# Designing a nanobody against a DUF2007 domain-containing protein

Target, a DUF2007 domain-containing protein from Verrucomicrobiaceae: MRMLYKSHRSEIIGLYQSHLETLGIETMLKNQFTEGTWSTDPDCPELWVLDSQQYEQAVVALQQLGVS

Starting nanobody, numbered sequentially along the chain: QVQLQESGGGLVQAGGSLRLSCAASGRTSSIIIMGWFRQAPGKEREFVATISMKVDVTYYTDSVKGRFTISRDNAKNTVYLQMNSLKPDDTAVYYCAAIDLSLHSDSGHDSYDYWGQGTQVTVSS

Predicted structure:
Amino acid sequence: MRMLYKSHRSEIIGLYQSHLETLGIETMLKNQFTEGTWSTDPDCPELWVLDSQQYEQAVVALQQLGVS
Amino acid sequence: QVQLQESGGGLVQAGGSLRLSCAASGRTSSIIIMGWFRQAPGKEREFVATISMKVDVTYYTDSVKGRFTISRDNAKNTVYLQMNSLKPDDTAVYYCAAIDLSLHSDSGHDSYDYWGQGTQVTVSS
């Protein structure tokens, strides 16, 4: 597994996860806190790519969302 | 800059439907994500639904899945929230929000840059 993206905004993580899984890239969430949880550091929600060989593909897919 | 204007709120009976609209005006070409949030009296603002402005991808909070649908019309720079099977717990002020990529230099785009003034939705039992 390899971490792809980290945000205190779980709705952003969820949107990105939906996009990747539509493209056949399996992911998982770590630090799955509800909205309103203060994330200052390691408790921030994280999006992980399960197959590290798909990491570069996942990075390109996030660029399609306008992430640069 | 960008201005967001919500419309479509109102009073509705439980089980009813409403459709919210959020019209974006100004320099909208760098808006990548739009979404809906809500705030009930005495509660914190909570996420409802979000949509990519670039690809056909949406995401919903669990309590609205299957009842609410977010959609967009890029020609009108407008995002919609179709709310079905409304419950009294859905009563809140609903806010439209947007992320402008031009205001973020890299992966720091997890802040909403623009917010509307809100529209009241009241669901009576």

All structures and outcomes described here are computed predictions of the binding interface, not measurements.

## The binder's CDR loops

Problem: In round 1, what happens when T50Y and I51F in CDR2 are combined with H109W in CDR3?

Solution: The variant is far less likely to bind, by the model, than the starting design, which remains the incumbent, or best design so far. Originally, Thr50 rests against target Glu11, Ile51 grazes target Leu15, and His109 lies against target Tyr5 and hydrogen-bonds to it. With the mutations, the model finds no reliable pose. All three add bulk, so crowding is plausible, but none can be singled out.

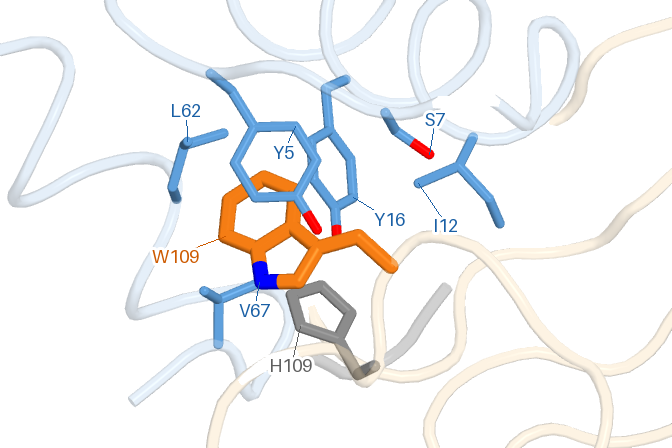
H109W, with the variant laid onto the earlier pose near target Tyr5, Ser7 and Ile12; the old side chain is gray, the new one orange and the target's residues blue. Dashes in these pictures mark polar contacts in a single prediction; some don't hold up in repeat predictions, and the text doesn't count them.

Problem: How does L101E, in CDR3, fare in round 2?

Solution: It comes out about level in the prediction, and the incumbent stays. Glutamate meets target Gly66 as leucine did, which suggests that this loop contact needs no hydrophobic side chain. Elsewhere, the backbone of binder His109 gains a hydrogen bond to target Tyr5, while Asp110 loses its bond to target His8 and Thr50 leaves target Glu11.

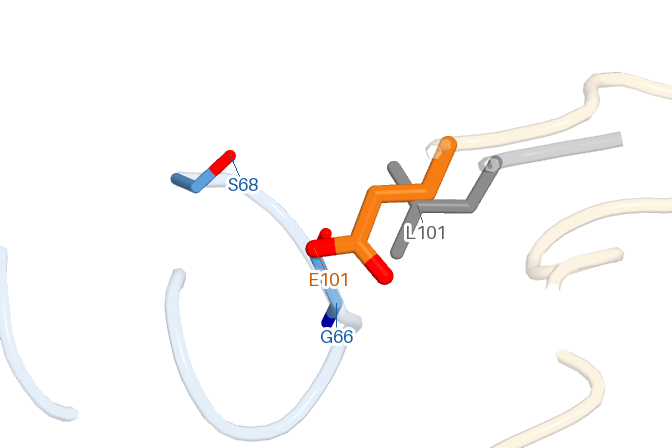
L101E beside target Gly66 and Ser68.

Problem: Round 3 tries I32S in CDR1. Does it matter?

Solution: The prediction hardly moves, so Ile32 is retained. It only brushes target Leu65 and Gly66, and the smaller, polar serine still brushes Leu65. Binder Asp110 again loses its bond to target His8. Position 32 probably buries too little surface for the swap to cost much.

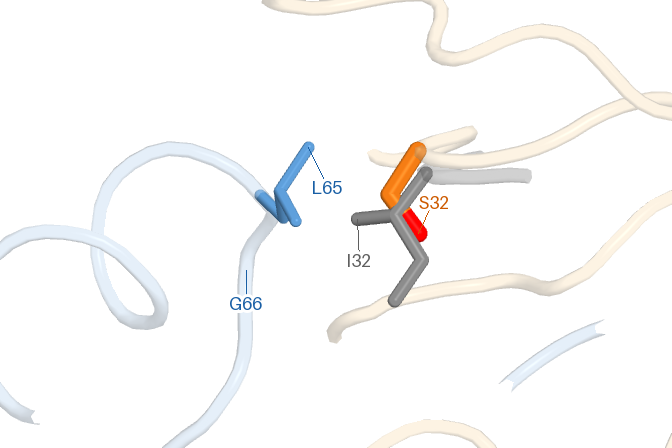
I32S near target Leu65 and Gly66.

## CDR2 and the target helix around Leu15

Problem: What does V57F, in CDR2, do in round 4?

Solution: This variant falls far behind the incumbent in the prediction. Val57 nestles against target Leu15, Ser18 and His19, on one face of a helix. With phenylalanine, the binder no longer docks convincingly. The likely reason is that a space suited to a compact, branched side chain cannot take a ring.

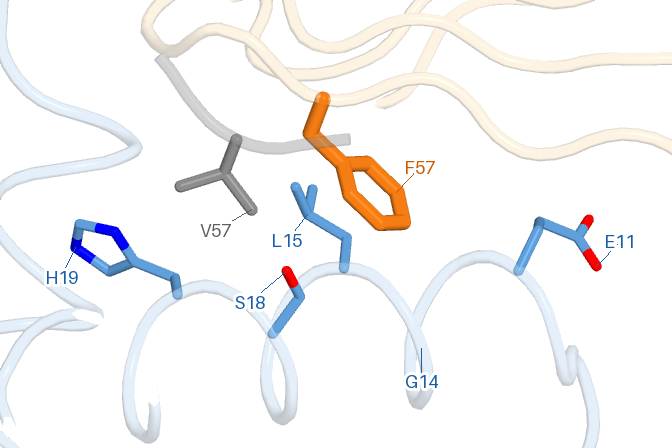
V57F with target Leu15, Ser18 and His19.

Problem: What about Y59N, two residues along, in round 5?

Solution: By the model, it is less likely to bind, and the incumbent stands. Tyr59 lies across target Glu11, Gly14 and Leu15, whereas the asparagine variant has no dependable pose. Glycine leaves a flat patch on a helix, which a broad ring can presumably cover better than a short amide.

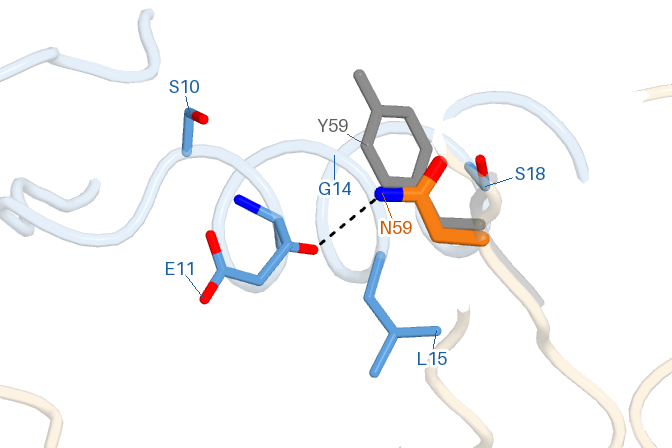
Y59N facing target Glu11, Gly14 and Leu15.

## CDR3 near Tyr5 and CDR2 near Leu15

Problem: Round 6 puts H104R into CDR3. What follows?

Solution: The variant comes out ahead in the prediction and becomes the incumbent. His104 has no lasting contact with the target, but the longer arginine hydrogen-bonds to Tyr5 on a target strand. Binder Asp110 also gains a bond to Tyr5 and a contact with target Ile12, while giving up its bond to His8. The benefit may come from both arginine's reach and this resettling of the loop.

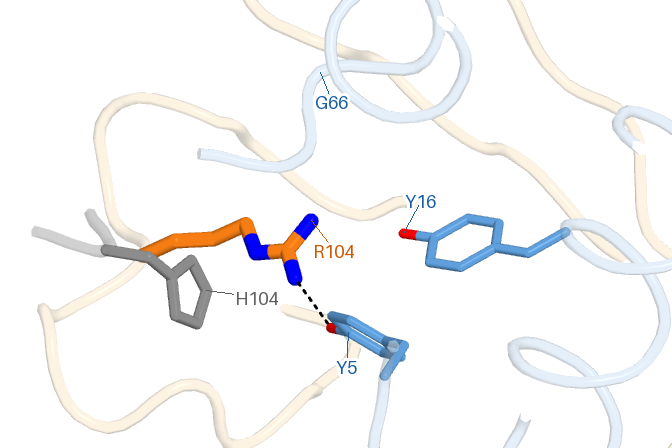
H104R with target Tyr5, Tyr16 and Gly66.

Problem: How do I51L and V57F in CDR2, with G108S in CDR3, fare in round 7?

Solution: Together they leave the design much less likely to bind, by the model, and are dropped. In the incumbent, Ile51 skims target Leu15, Gly108 skims target Tyr5 and Lys6, and Val57 fits against the helix. The variant cannot be placed with confidence. V57F did similar damage alone and could account for this, leaving the other two mutations unjudged.

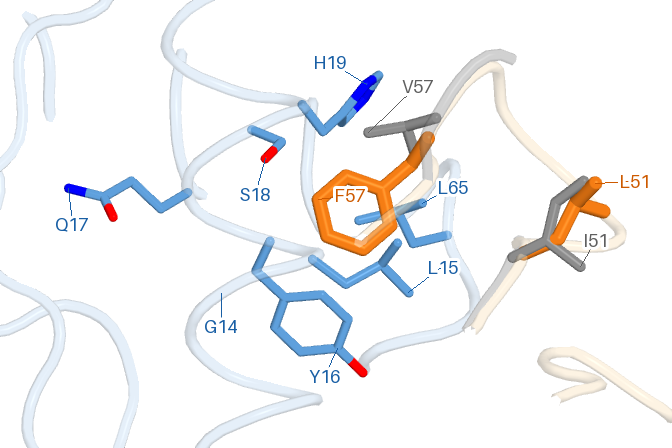
V57F and I51L, with the variant laid onto the earlier pose near target Leu15, Ser18 and His19.

Problem: What is the effect of T50V, in CDR2, in round 8?

Solution: The model rates it more likely to bind, and Val50 joins Arg104 in the incumbent. Thr50 by now leans on target Leu15; valine keeps that contact and also touches target Glu11. The mutation replaces a hydroxyl with a methyl at almost the same size. That probably suits leucine and the hydrocarbon stem of glutamate without crowding them.

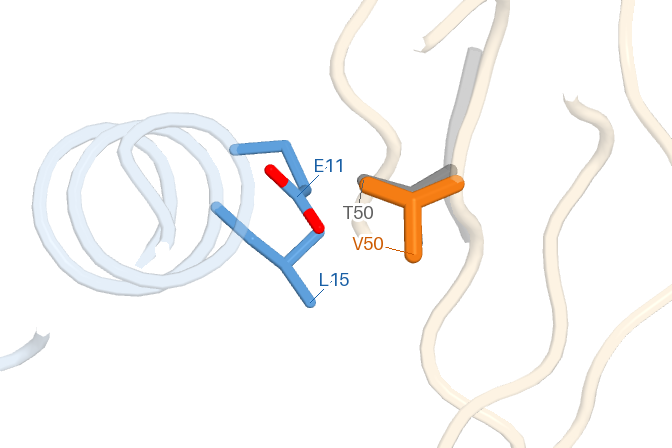
T50V beside target Glu11 and Leu15.

Problem: Does G108L, in CDR3, change the picture in round 9?

Solution: It comes out neither ahead nor behind in the prediction, so Gly108 stays. Both glycine and leucine make only glancing contact with target Lys6. There seems to be room here for a side chain, but little for a hydrophobic one to grip.

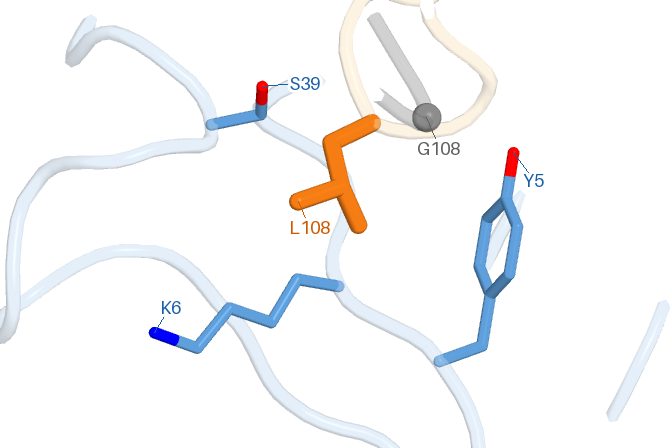
G108L near target Tyr5, Lys6 and Ser39.

## Binder position 59 and its neighbours

Problem: In round 10, how does Y59T compare with the incumbent?

Solution: It lands far behind in the prediction and is discarded. Threonine still touches target Glu11, Gly14 and Leu15, and binder His109 even gains a hydrogen bond to target Tyr5. The contacts alone therefore do not explain the drop. As with asparagine, a small side chain may cover too little of the patch.

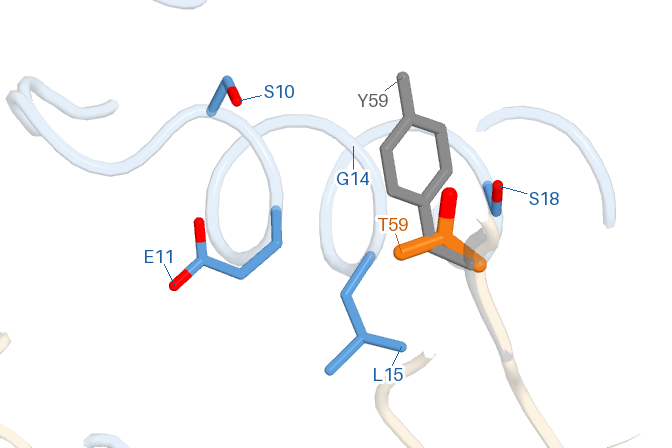
Y59T against target Glu11, Gly14 and Leu15.

Problem: Round 11 combines V57I and Y59F in CDR2 with L101D in CDR3. What results?

Solution: The combination is less likely to bind, by the model, and is not kept. Ile57 and Phe59 preserve their predecessors' helix contacts. Leu101 sat against target Gly66, but the shorter aspartate only grazes Gly66 and Ser68. Binder Asp110 also shifts from target Tyr5 toward Ser7 and the His8 backbone. The cost could lie in these CDR3 changes, the added methyl or the missing tyrosine hydroxyl.

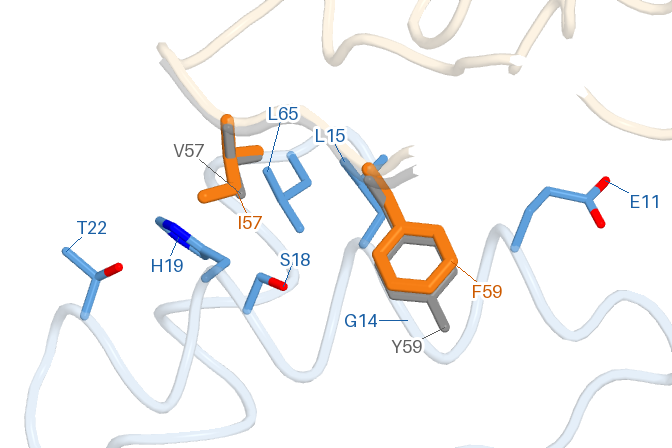
Y59F and V57I along target Glu11, Gly14, Leu15, Ser18 and His19.

Problem: What does Y59W bring in round 12?

Solution: The prediction is essentially a tie, and Tyr59 remains. Tryptophan covers target Glu11, Gly14 and Leu15 as tyrosine does, although neighbouring Val57 loses touch with target Ser18. Set beside asparagine and threonine, this suggests that the site prefers a broad aromatic face but gains nothing from a larger one.

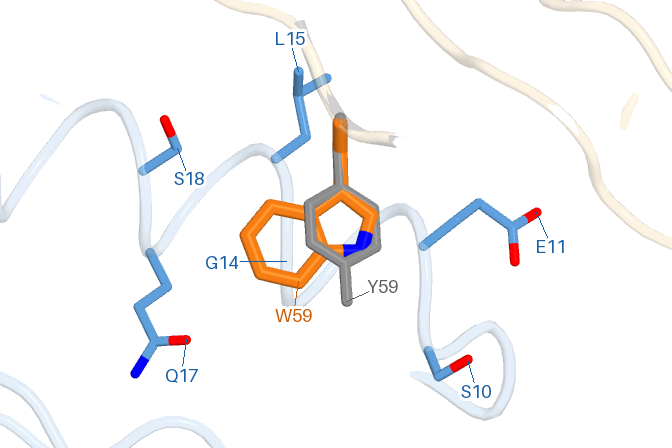
Y59W over target Glu11, Gly14 and Leu15.

## The surface around target Ile12

Problem: How do I32L and I33R in CDR1, with T58D in CDR2, perform in round 13?

Solution: They come out far behind in the prediction, leaving the incumbent in place. Leu32 keeps isoleucine's contact with target Gly66, and position 58 still only skims target Leu15 and Ser18. Arg33 retains isoleucine's contacts with target Ile12 and Leu15, reaches Tyr16 and hydrogen-bonds to the Leu65 backbone. However, binder Val50, Lys54 and Leu101 lose hold of target Glu11, Leu65 and Gly66, respectively. A long, charged side chain in this hydrophobic patch is a plausible cause, though it is not tested alone.

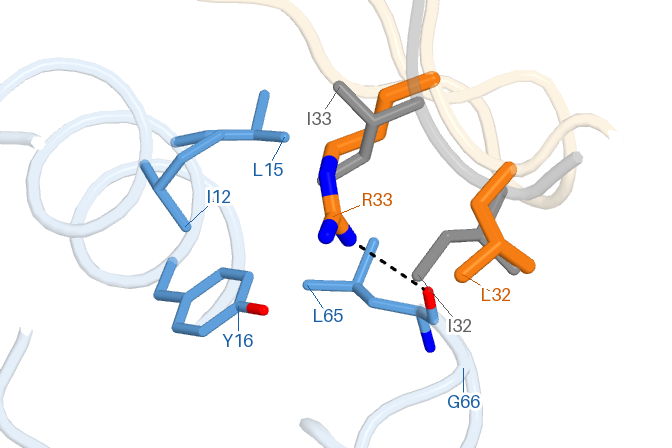
I33R and I32L with target Ile12, Leu15, Tyr16, Leu65 and Gly66.

Problem: Round 14 joins T58S and Y59L in CDR2 to D110N in CDR3. Where does that leave the design?

Solution: It is far less likely to bind, by the model, and is set aside. Ser58 stays peripheral, and Leu59 touches the same residues as tyrosine. Asp110 hydrogen-bonds to target Tyr5 and Ser7, bonds to Arg9 through its backbone and lies against Ile12; the neutral asparagine merely rests on Ser7. Binder Ile33 and Ile99 gain contacts with target Tyr16 and Ile12, but Val50 and Tyr112 stop packing against target Glu11. Losing the carboxylate, the ring at 59, or both could be responsible.

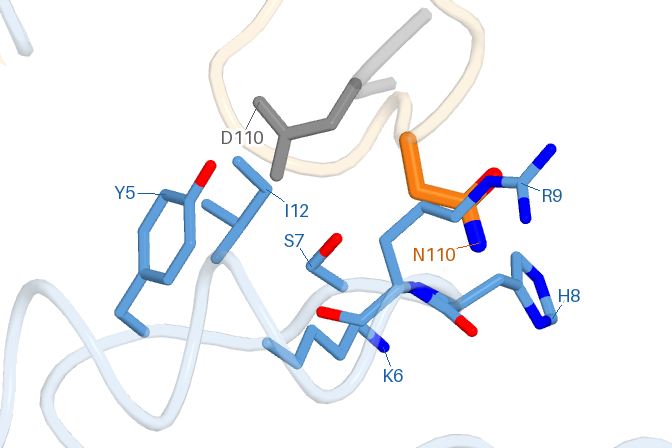
D110N among target Tyr5, Ser7, His8, Arg9 and Ile12.

## CDR3 against the target's loops

Problem: What comes of M53S in CDR2, with L101E and S111E in CDR3, in round 15?

Solution: The variant moves ahead in the prediction, and all three mutations enter the incumbent. Position 53 has no stable target contact before or after, and position 111 still just brushes target Arg9, though glutamate might complement its charge. Where Leu101 met target Gly66, Glu101 hydrogen-bonds to both the side chain and backbone of Ser68. Binder Ile33 reaches target Tyr16, Ile99 meets Ile12, and His109 bonds to His8, while Asp110 stops packing against Tyr5. L101E alone made little difference on the starting design, so the gain cannot be assigned to it.

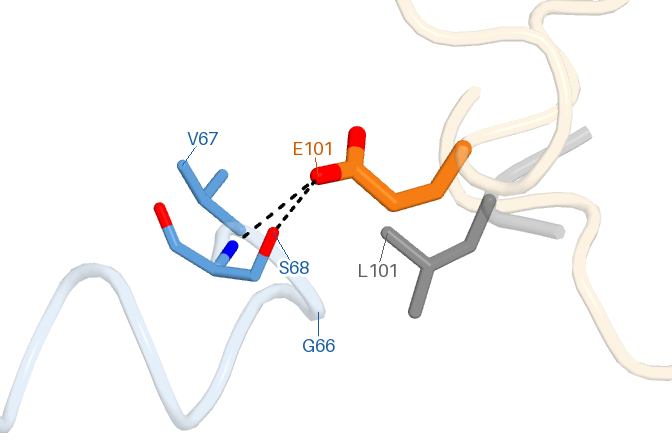
L101E beside target Gly66, Val67 and Ser68.

Problem: In round 16, what do I33L in CDR1 and E101F and H109S in CDR3 do?

Solution: This set trails the incumbent in the prediction and is not adopted. Leu33 keeps target Leu15 but loses Ile12 and Tyr16. Phe101 trades the Ser68 hydrogen bonds for contact with target Val67. His109 bonds to target His8 and lies against it and Trp38, whereas serine hardly reaches His8. Binder Val50 and Ile99 also lose contacts, though Asp110 settles against target Tyr5 again. Poorer shape matching and lost hydrogen bonds may both contribute.

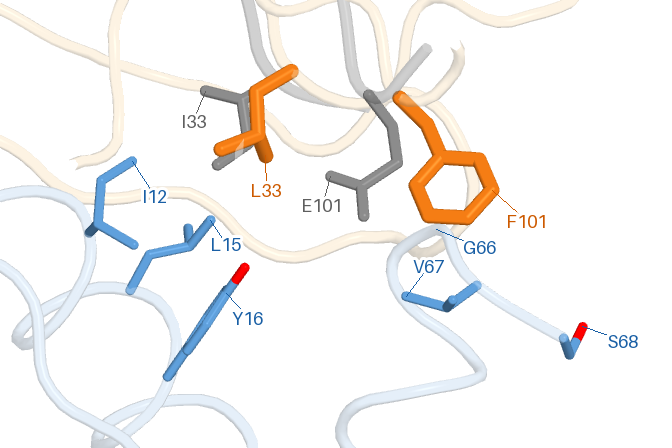
E101F and I33L with target Ile12, Leu15, Tyr16, Val67 and Ser68.

Problem: How does Y112V, in CDR3, fare in round 17?

Solution: By the model, it is much less likely to bind, so Tyr112 stays. Tyrosine lies against target Arg9 and Glu11 and hydrogen-bonds to Glu11, while valine only grazes Arg9. Framework Phe37 gains contact with Glu11, but His109 loses its bond to target His8. The site probably depends on tyrosine's reach, ring and hydroxyl, though their shares are not separated.

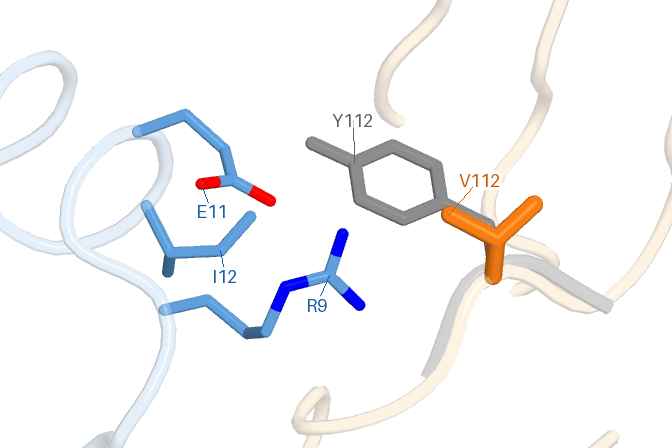
Y112V near target Arg9, Glu11 and Ile12.

## What this target wants from a binder

The best design carries T50V, M53S, L101E, H104R and S111E. It comes out far ahead of the start in the prediction, with a confidently modelled interface.

Its sequence: QVQLQESGGGLVQAGGSLRLSCAASGRTSSIIIMGWFRQAPGKEREFVAVISSKVDVTYYTDSVKGRFTISRDNAKNTVYLQMNSLKPDDTAVYYCAAIDESLRSDSGHDEYDYWGQGTQVTVSS

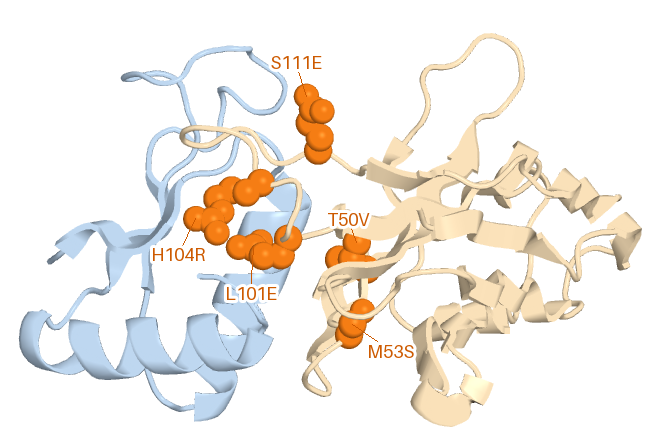
The whole final complex, with the target pale blue, the binder pale orange and side chains that differ from the start as orange spheres.

Along the target helix from Glu11 to His19, the predictions favor compact hydrophobic side chains at binder positions 33, 50 and 57, and tyrosine or tryptophan at 59. Framework Phe47 and CDR3's Ile99 add packing there, while Lys54 and Val55 meet target Leu65.

Toward the target's loops, they favor polar partners: Tyr112 against Arg9 and Glu11, Asp110 bonding to Tyr5 and Ser7, His109 at His8, and Glu101 at Ser68. Of these, only Tyr112 has a predicted benefit shown by a single mutation. Arg104 is also favored, although its bond to Tyr5 is not among the final model's contacts. Positions 32 and 108 tolerate the substitutions tried alone.

The predictions argue against phenylalanine at 57, small polar residues at 59 and valine at 112. Less directly, they discourage adding bulk at 50, 51 and 109 together, placing a charge at 33, or neutralizing Asp110.